# Mutations in a minibinder against adenine phosphoribosyltransferase

An arginine, set in a strand between a phenylalanine and an aspartate, marks this site on adenine phosphoribosyltransferase from Francisella tularensis subsp. holarctica.

Target sequence: MNLDFIKSKIAAVPDFPKPGIMFRDITPLLADPQGLRKTAEAMAQELKNKGIQPTIIAGTESRGFIFGVALAEVLGLGFVPVRKPGKLPRATYSVKYDLEYGSDSLEIHQDAFKVTDEVLVVDDLLATGGTAKATVDLIEKTQAKVAGLIFVMELDSLGGREVLAGYNVSALIKF

Starting binder sequence: GLEELWRIARKIEKRYGVEIEIYEKNGRAFVVVRLQNGDMFTVEFKKFDPESQEDIRFVAELVVYVTEEKLRQ

Computed backbone of the complex, before any changes:
């Protein structure tokens, strides 16, 4: 699968609008009629290369839904949403996590997984890893295993991989 | 300081229906803006001074400008 295509569809403009700024924008990837499919196919190939065989996909609200559903379709797997509080209609598990300027929480249905499931977490961006770690913690409350995490993009300098040490973390593009 | 940038970011979120995250590490800042339609842009500042009103204003104005442009599309 062609990572060059994906890179070509993410605008990366150094020193714009002035020196010392790096601007990045995924609109061209999402607008391309093959963008989601090619991204999902690239994620599927990455999983194959690493020998990761999930049984189900979990995506974190809201951009993990976009790429997670696309990947689930390519792999022929089901999809489970991880959402912010108050949006899921059945009984949930919840994980609260602190932010530097406040707190946030995530929820998943208690009946989302079988104990034999191996869950792949999907999202658009890995930054500090806080949201991803909370998602992993939620999945483990259901007794399912995390097969790995995959992201379209990673902000490498923010240390998200270190927060997720011990898990299989993949990113298609690092910045 | 950085609290002022977060306060402005919360106003932008409320006005435009977007999600904003701000990260500062090692004198650099990252602002991530996510739109409900799945679009996302990031702005990385190689050198950011949270005590500089000029830096804060520039970041805020840039985020507003790009957000408005994307919502027009």
């Amino acid at each position: 699968m062609n990572l060059d295509f994906i890179k070509s569809k993410i605008a990366a403009v150094p020193d714009f609008p002035k020196p010392g700024i790096m601007f990045r924008d995924i609109t061209p990837l999402l607008a391309d009629p093959q963008g989601l499919r090619k991204t999902a196919e690239a994620m599927a190939q990455e999983l194959k290369n690493k020998g990761i065989q999930p049984t189900i996909i979990a995506g974190t609200e809201s951009r993990g839904f976009i790429f997670g559903v696309a990947l689930a379709e390519v792999l022929g797997l089901g999809f489970v949403p991880v959402r912010k509080p108050g949006k899921l209609p059945r009984a949930t598990y919840s994980v609260k996590y602190d932010l530097e300027y406040g707190s946030d929480s995530l929820e998943i249905h208690q009946d989302a997984f079988k104990v034999t499931d191996e869950v792949l977490v999907v999202d658009d961006l890995l930054a500090t890893g806080g949201t991803a770690k909370a998602t992993v913690d939620l999945i483990e409350k259901t007794q399912a295993k995390v097969a790995g995490l995959i992201f379209v993009m990673e902000l490498d300098s923010l240390g998200g991989r270190e927060v997720l040490a011990g898990y299989n973390v993949s990113a298609l593009i690092k910045f | 300081g950085l609290e002022e940038l977060w306060r402005i970011a919360r106003k932008i979120e409320k006005r435009y229906g977007v999600e904003i995250e701000i990260y500062e590490k090692n004198g650099r800042a990252f602002v991530v803006v996510r739109l409900q339609n799945g679009d996302m842009f990031t702005v990385e500042f190689k050198k950011f001074d949270p005590e500089s009103q000029e830096d804060i204003r520039f970041v805020a104005e840039l985020v507003v400008y790009v957000t408005e442009e994307k919502l027009r599309q």

The 73-residue binder pairs its third strand with that target strand, while its other strands and two helices meet the surrounding surface. Each step mutates the best design so far, and only improvements are carried forward. All structures and outcomes here are computed, and none has been tested in the laboratory.

1. What does Glu44Arg do in the binder's third strand? It is expected to reduce affinity. Glu44 makes a backbone hydrogen bond with target Met22 and a salt bridge with target Arg24. The variant cannot be placed reliably, but a likely cause is that two positive charges now face each other.

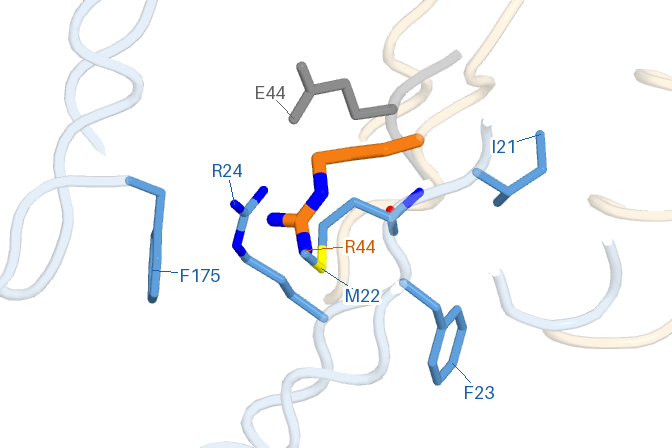
Glu44Arg overlaid on the earlier pose near target Met22 and Arg24, with the old side chain gray, the new one orange and target residues blue. In every panel, a dashed line is a polar contact in that particular model; the text follows the consensus of the predictions, so the two can differ.

2. How does the binder fare with Arg28Lys and Lys46Arg together? The pair is predicted to be neutral. Position 28 loses a faint contact with target Ser157. In the binder's loop, Arg46 keeps the packing and backbone hydrogen bond with target Gly20 and adds a salt bridge to target Asp15. Binder Glu24 also comes close to the like charge of target Glu100, which may offset that gain.

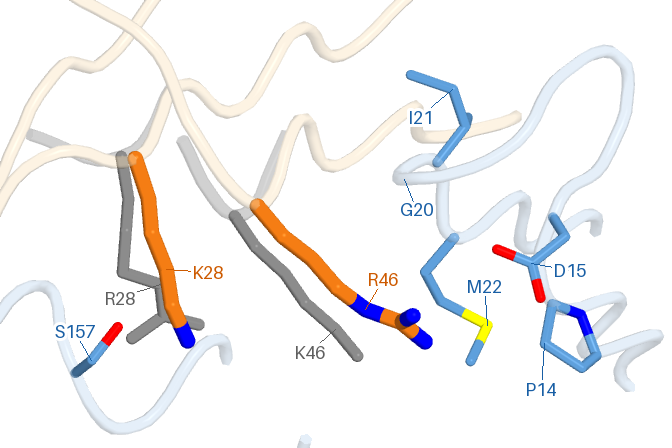
Lys46Arg and Arg28Lys with target Asp15, Gly20 and Ser157.

3. What follows from Leu62Lys in the second helix? The mutation is predicted to be deleterious. Leu62 rests against target Pro17, whereas the lysine variant has no dependable bound model. A proline ring offers nothing to balance a charge, so this spot probably prefers a nonpolar side chain.

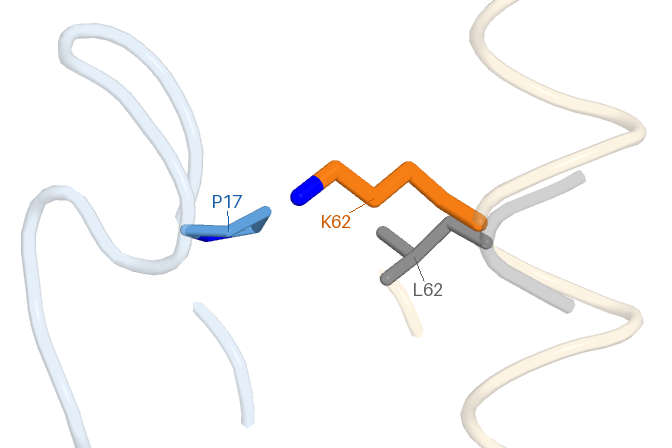
Leu62Lys overlaid on the earlier pose beside target Pro17.

4. What is the effect of Lys46Pro? It is predicted to be tolerated, without gain. Proline has no amide hydrogen, and the backbone bond to target Gly20 disappears, though the packing remains. Nearby, binder Leu62 gains target Lys18 and Ile21, and binder Tyr65 replaces Phe58 against target Pro17, perhaps compensating.

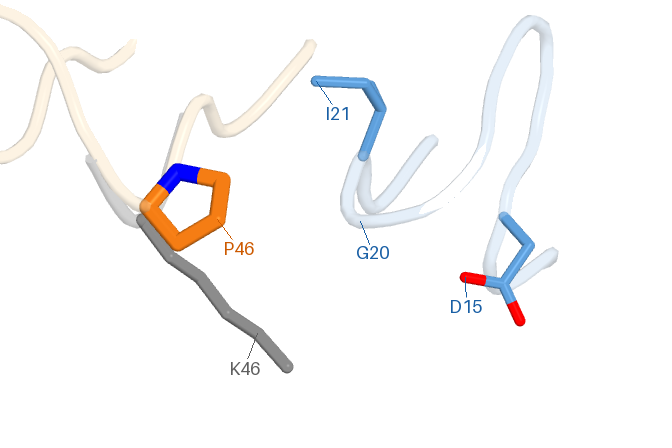
Lys46Pro with target Asp15, Gly20 and Ile21.

5. Does Tyr23His, in the first strand, make a difference? Affinity is expected to stay about the same. The smaller ring still lies against target Thr128 and Leu158 but no longer reaches Ala127, suggesting that this last contact contributes little.

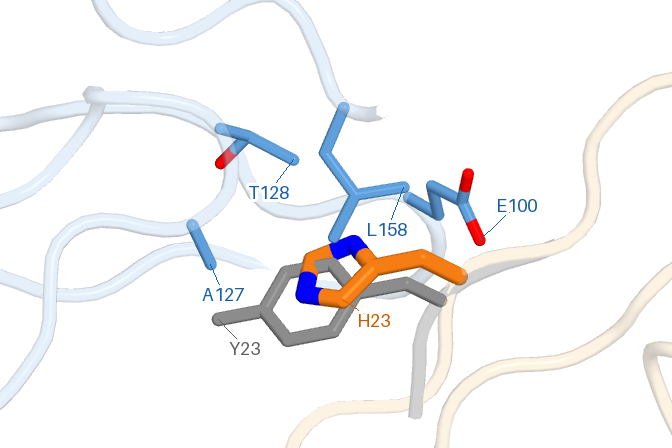
Tyr23His with target Ala127, Thr128 and Leu158.

6. What happens when Glu44Tyr accompanies Phe58Asp? The combination is predicted to be damaging, and its placement on the target is uncertain. Tyrosine cannot reproduce the salt bridge to target Arg24, and aspartate puts a charge where a phenyl ring covered target Pro17, Lys18 and Ile21. Either change could be responsible.

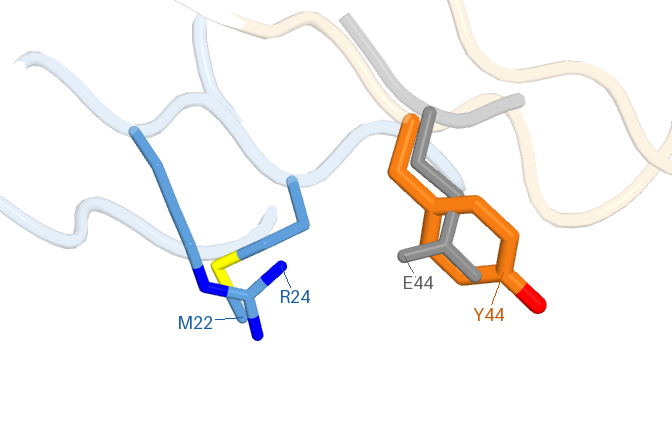
Glu44Tyr with target Met22 and Arg24.

7. How do Trp6Ile and Gly38Glu affect the design? Together they are expected to reduce affinity. Beforehand, Trp6 leans on target Tyr101, and Gly38 grazes target Ile26, Leu30, Arg63 and Ile66. The variant yields no trustworthy complex. Glutamate may crowd that largely nonpolar corner, but its effect cannot be separated from the loss of tryptophan.

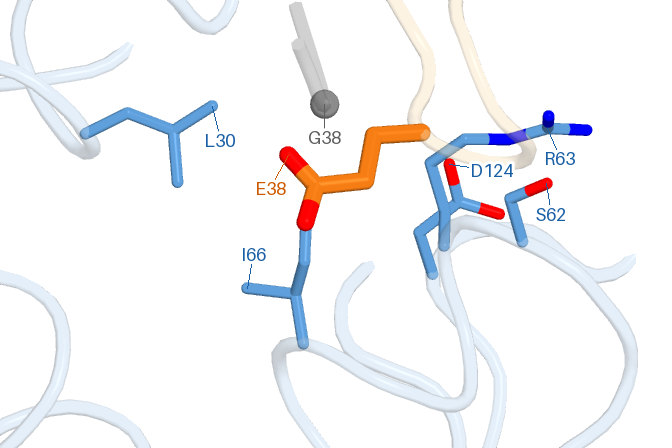
Gly38Glu overlaid on the earlier pose among target Leu30, Arg63, Ile66 and Asp124.

8. What comes of Leu62Val? It is expected to enhance affinity, and the variant replaces the starting sequence as the best design so far. Valine keeps target Pro17 and adds target Ile21. Binder Tyr65 and Val66 also settle against Pro17 as binder Phe58 leaves it. A compact side chain that remains nonpolar, unlike lysine, may let the helix sit more snugly on this target loop.

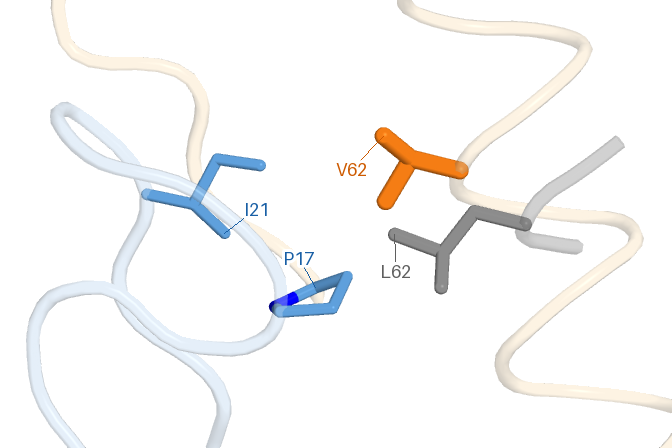
Leu62Val with target Pro17 and Ile21.

9. How does Trp6Tyr fare in the first helix? The exchange is predicted to be neutral. Tyrosine lies against target Tyr101, as tryptophan does, and both touches and hydrogen-bonds to target Glu100. The new bond may be worth little because water competes for the same groups.

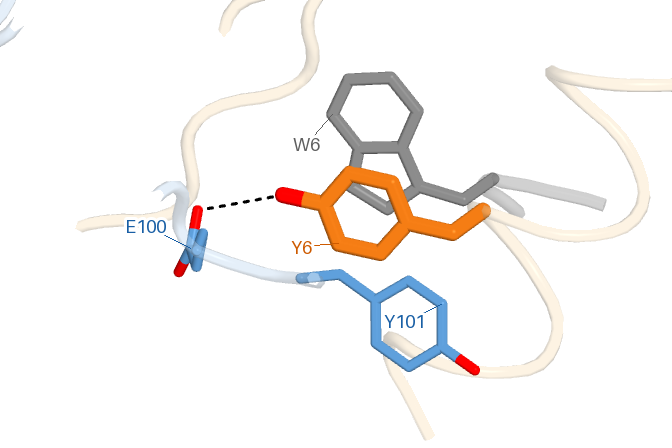
Trp6Tyr with target Glu100 and Tyr101.

10. What do Ile22Val and Val32Ile do to the design? They are predicted to be beneficial, and both are carried forward. Position 22 only brushes target Glu100, before and after. In the second strand, Ile32 retains target Leu125 and extends to Leu155. Elsewhere, binder Met40 gains target Leu125, binder Glu3 hydrogen-bonds to target Tyr101, and binder Tyr23 leaves target Ala127. Fuller packing against the leucines is a plausible explanation, though neither mutation is tested alone.

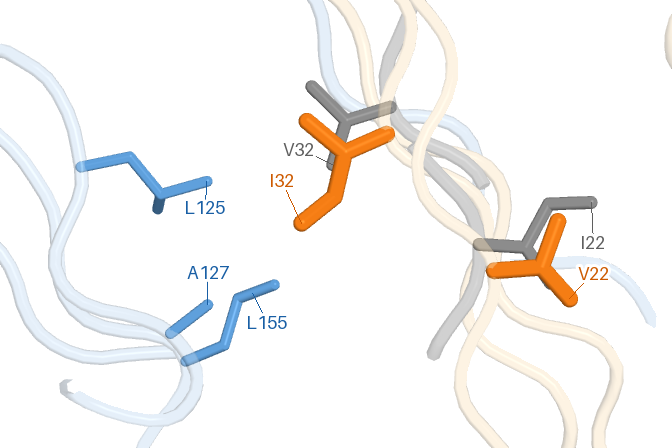
Val32Ile and Ile22Val with target Leu125, Ala127 and Leu155.

11. What is the result of Asp39Gly in the third strand? It is predicted to be advantageous and joins the best design so far. Aspartate packs against and hydrogen-bonds to target Thr27, whereas glycine merely skims target Ile26, Thr27 and Leu30. Hydrogen bonds from binder Lys70 to target Thr27 and from binder Glu3 to target Tyr101 also vanish. These contacts do not explain the improvement.

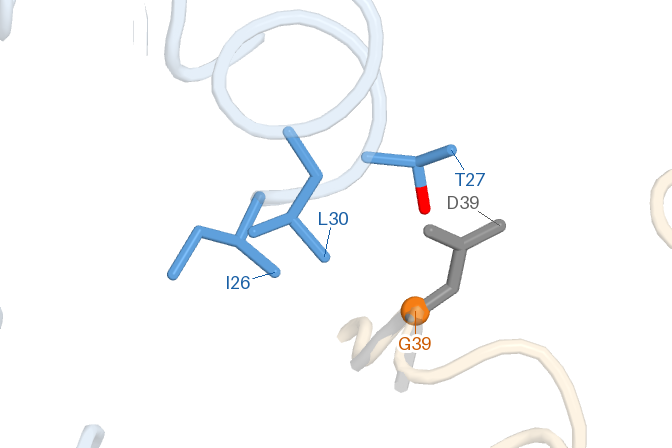
Asp39Gly with target Ile26, Thr27 and Leu30.

12. What does Thr42Phe do, further along that strand? It is predicted to be severely damaging. The backbone hydrogen bond to target Arg24 survives, and the ring adds contacts with target Arg24, Leu155 and Phe175. However, binder Glu44 loses its salt bridge to Arg24. The bulky ring may disturb that pairing at a cost the extra packing cannot repay.

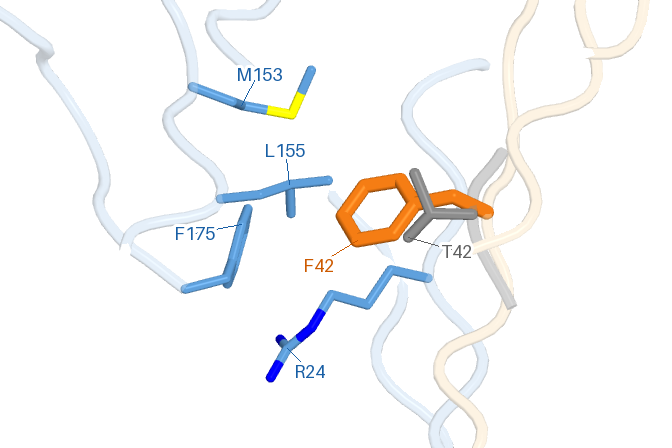
Thr42Phe with target Arg24, Met153, Leu155 and Phe175.

13. How does the design respond to Glu44Lys? The mutation is expected to reduce affinity sharply. No reliable bound arrangement emerges, so the new contacts are unknown. As with arginine in step 1, a positive side chain replaces the acidic partner of target Arg24, probably turning attraction into repulsion.

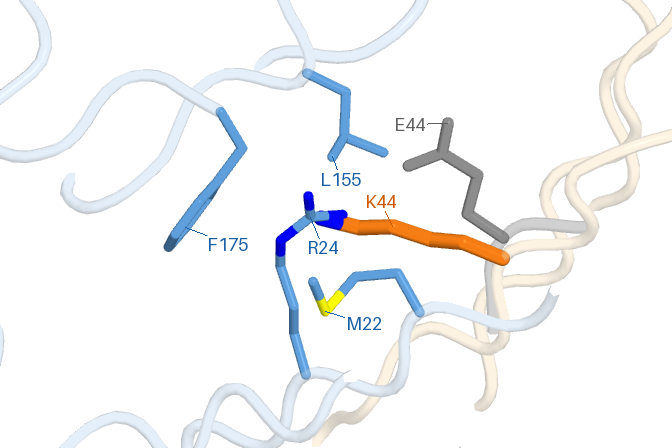
Glu44Lys overlaid on the earlier pose near target Met22, Arg24 and Phe175.

14. What does Tyr23His do on the updated background? Once again it is predicted to be neutral. Here both rings meet target Glu100, Thr128 and Leu158, so histidine appears to cover this patch about as well as tyrosine, which stays in place.

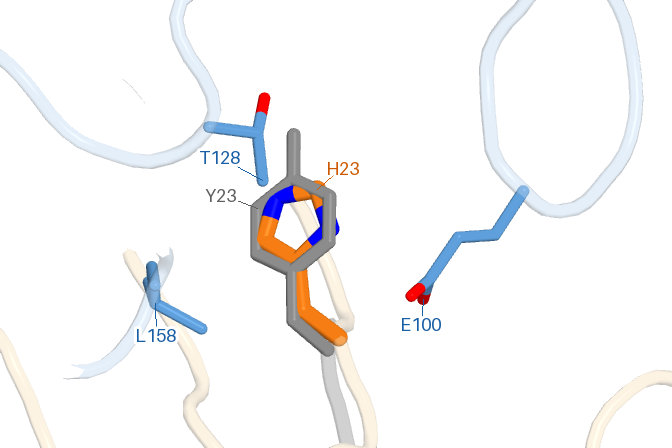
Tyr23His with target Glu100, Thr128 and Leu158.

15. What is the consequence of Met40Ile? It is predicted to be deleterious. Both residues pack against target Ile26 and share a backbone hydrogen bond with it. Methionine also reaches target Leu125 and Met153, while isoleucine loses both and meets the charged target Asp124. The shorter, branched side chain seems unable to fill this nonpolar pocket.

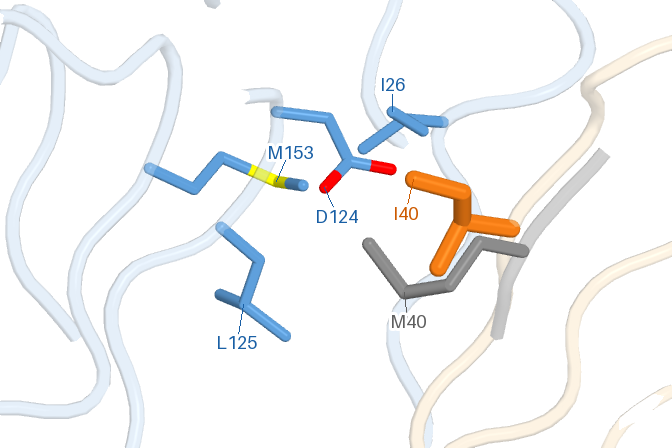
Met40Ile with target Ile26, Asp124, Leu125 and Met153.

16. Does Trp6Leu alter the outlook? It is predicted to be tolerated, with no advantage. Leucine holds on to target Tyr101 but gives up target Glu100, as does binder Tyr23, while binder Glu21 gains a salt bridge to target Arg63. Together with step 9, this suggests that position 6 does not require tryptophan's large ring system.

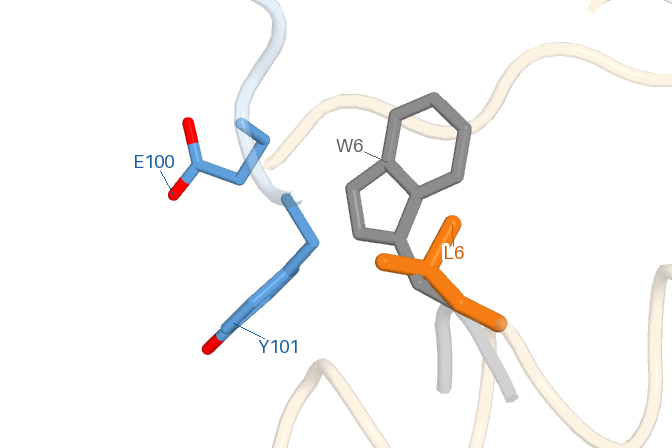
Trp6Leu with target Glu100 and Tyr101.

17. What happens with Leu2Met and Met40Arg? The pair is expected to reduce affinity greatly. Met2 makes only glancing contact with target Glu100 and Tyr101, where leucine sits firmly. Arg40 retains methionine's contacts and adds a salt bridge to target Asp124, and binder Glu21 pairs with target Arg63. Burying a charge among target Ile26, Leu125 and Met153 may cost more than those bridges return, although the looser fit at position 2 could contribute.

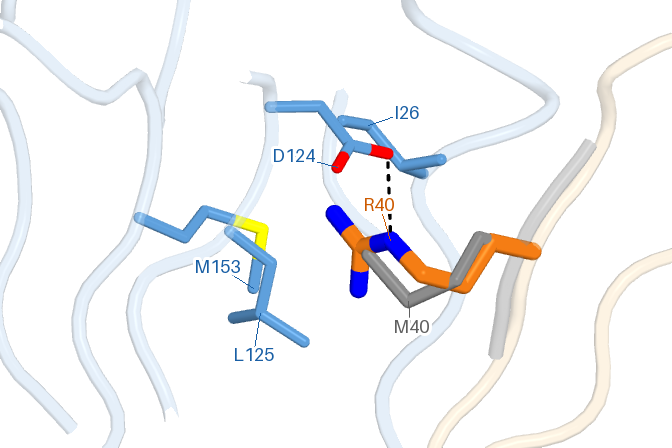
Met40Arg with target Ile26, Asp124, Leu125 and Met153.

The best design overall comes from step 11 and carries Ile22Val, Val32Ile, Asp39Gly and Leu62Val. It is predicted to be far better than the starting design, and its interface is modelled with confidence.

Final binder sequence: GLEELWRIARKIEKRYGVEIEVYEKNGRAFVIVRLQNGGMFTVEFKKFDPESQEDIRFVAEVVVYVTEEKLRQ

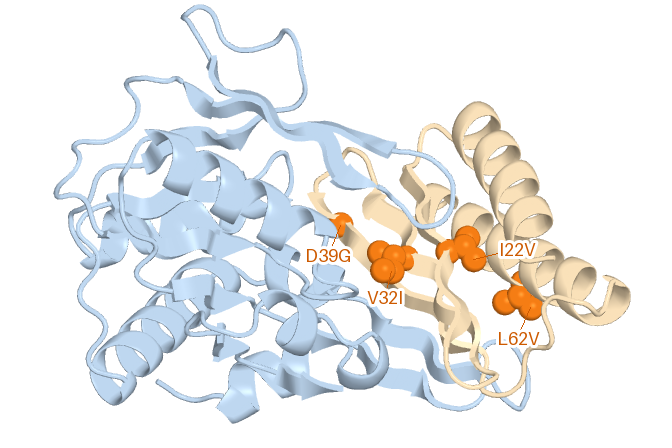
The final complex, with the target pale blue, the binder pale orange and side chains that differ from the start as orange spheres.

The predictions favor a binder strand whose positions 40, 42 and 44 pair with the backbone of target Ile26, Arg24 and Met22. Along it, they prefer a long, nonpolar methionine at 40, a modest side chain such as threonine at 42, and glutamate at 44 to balance target Arg24. Glycine is favored over aspartate at binder position 39, for unclear reasons.

Around that strand, the models favor close nonpolar packing: binder Val62, Tyr65 and Val66 against target Pro17, and binder Ile32, introduced alongside Val22, against target Leu125. Salt bridges from binder Arg34 to target Asp124 and from binder Lys70 to target Asp25 appear in both the starting and final designs, but are not tested. Binder positions 6, 23 and 46 allow some variety.

The predictions argue against a positive charge at binder position 44 or 62, a bulky ring at 42, and isoleucine at 40. Arginine at 40 and acidic residues at 38 and 58 also look unfavorable, though each is seen only alongside a second mutation.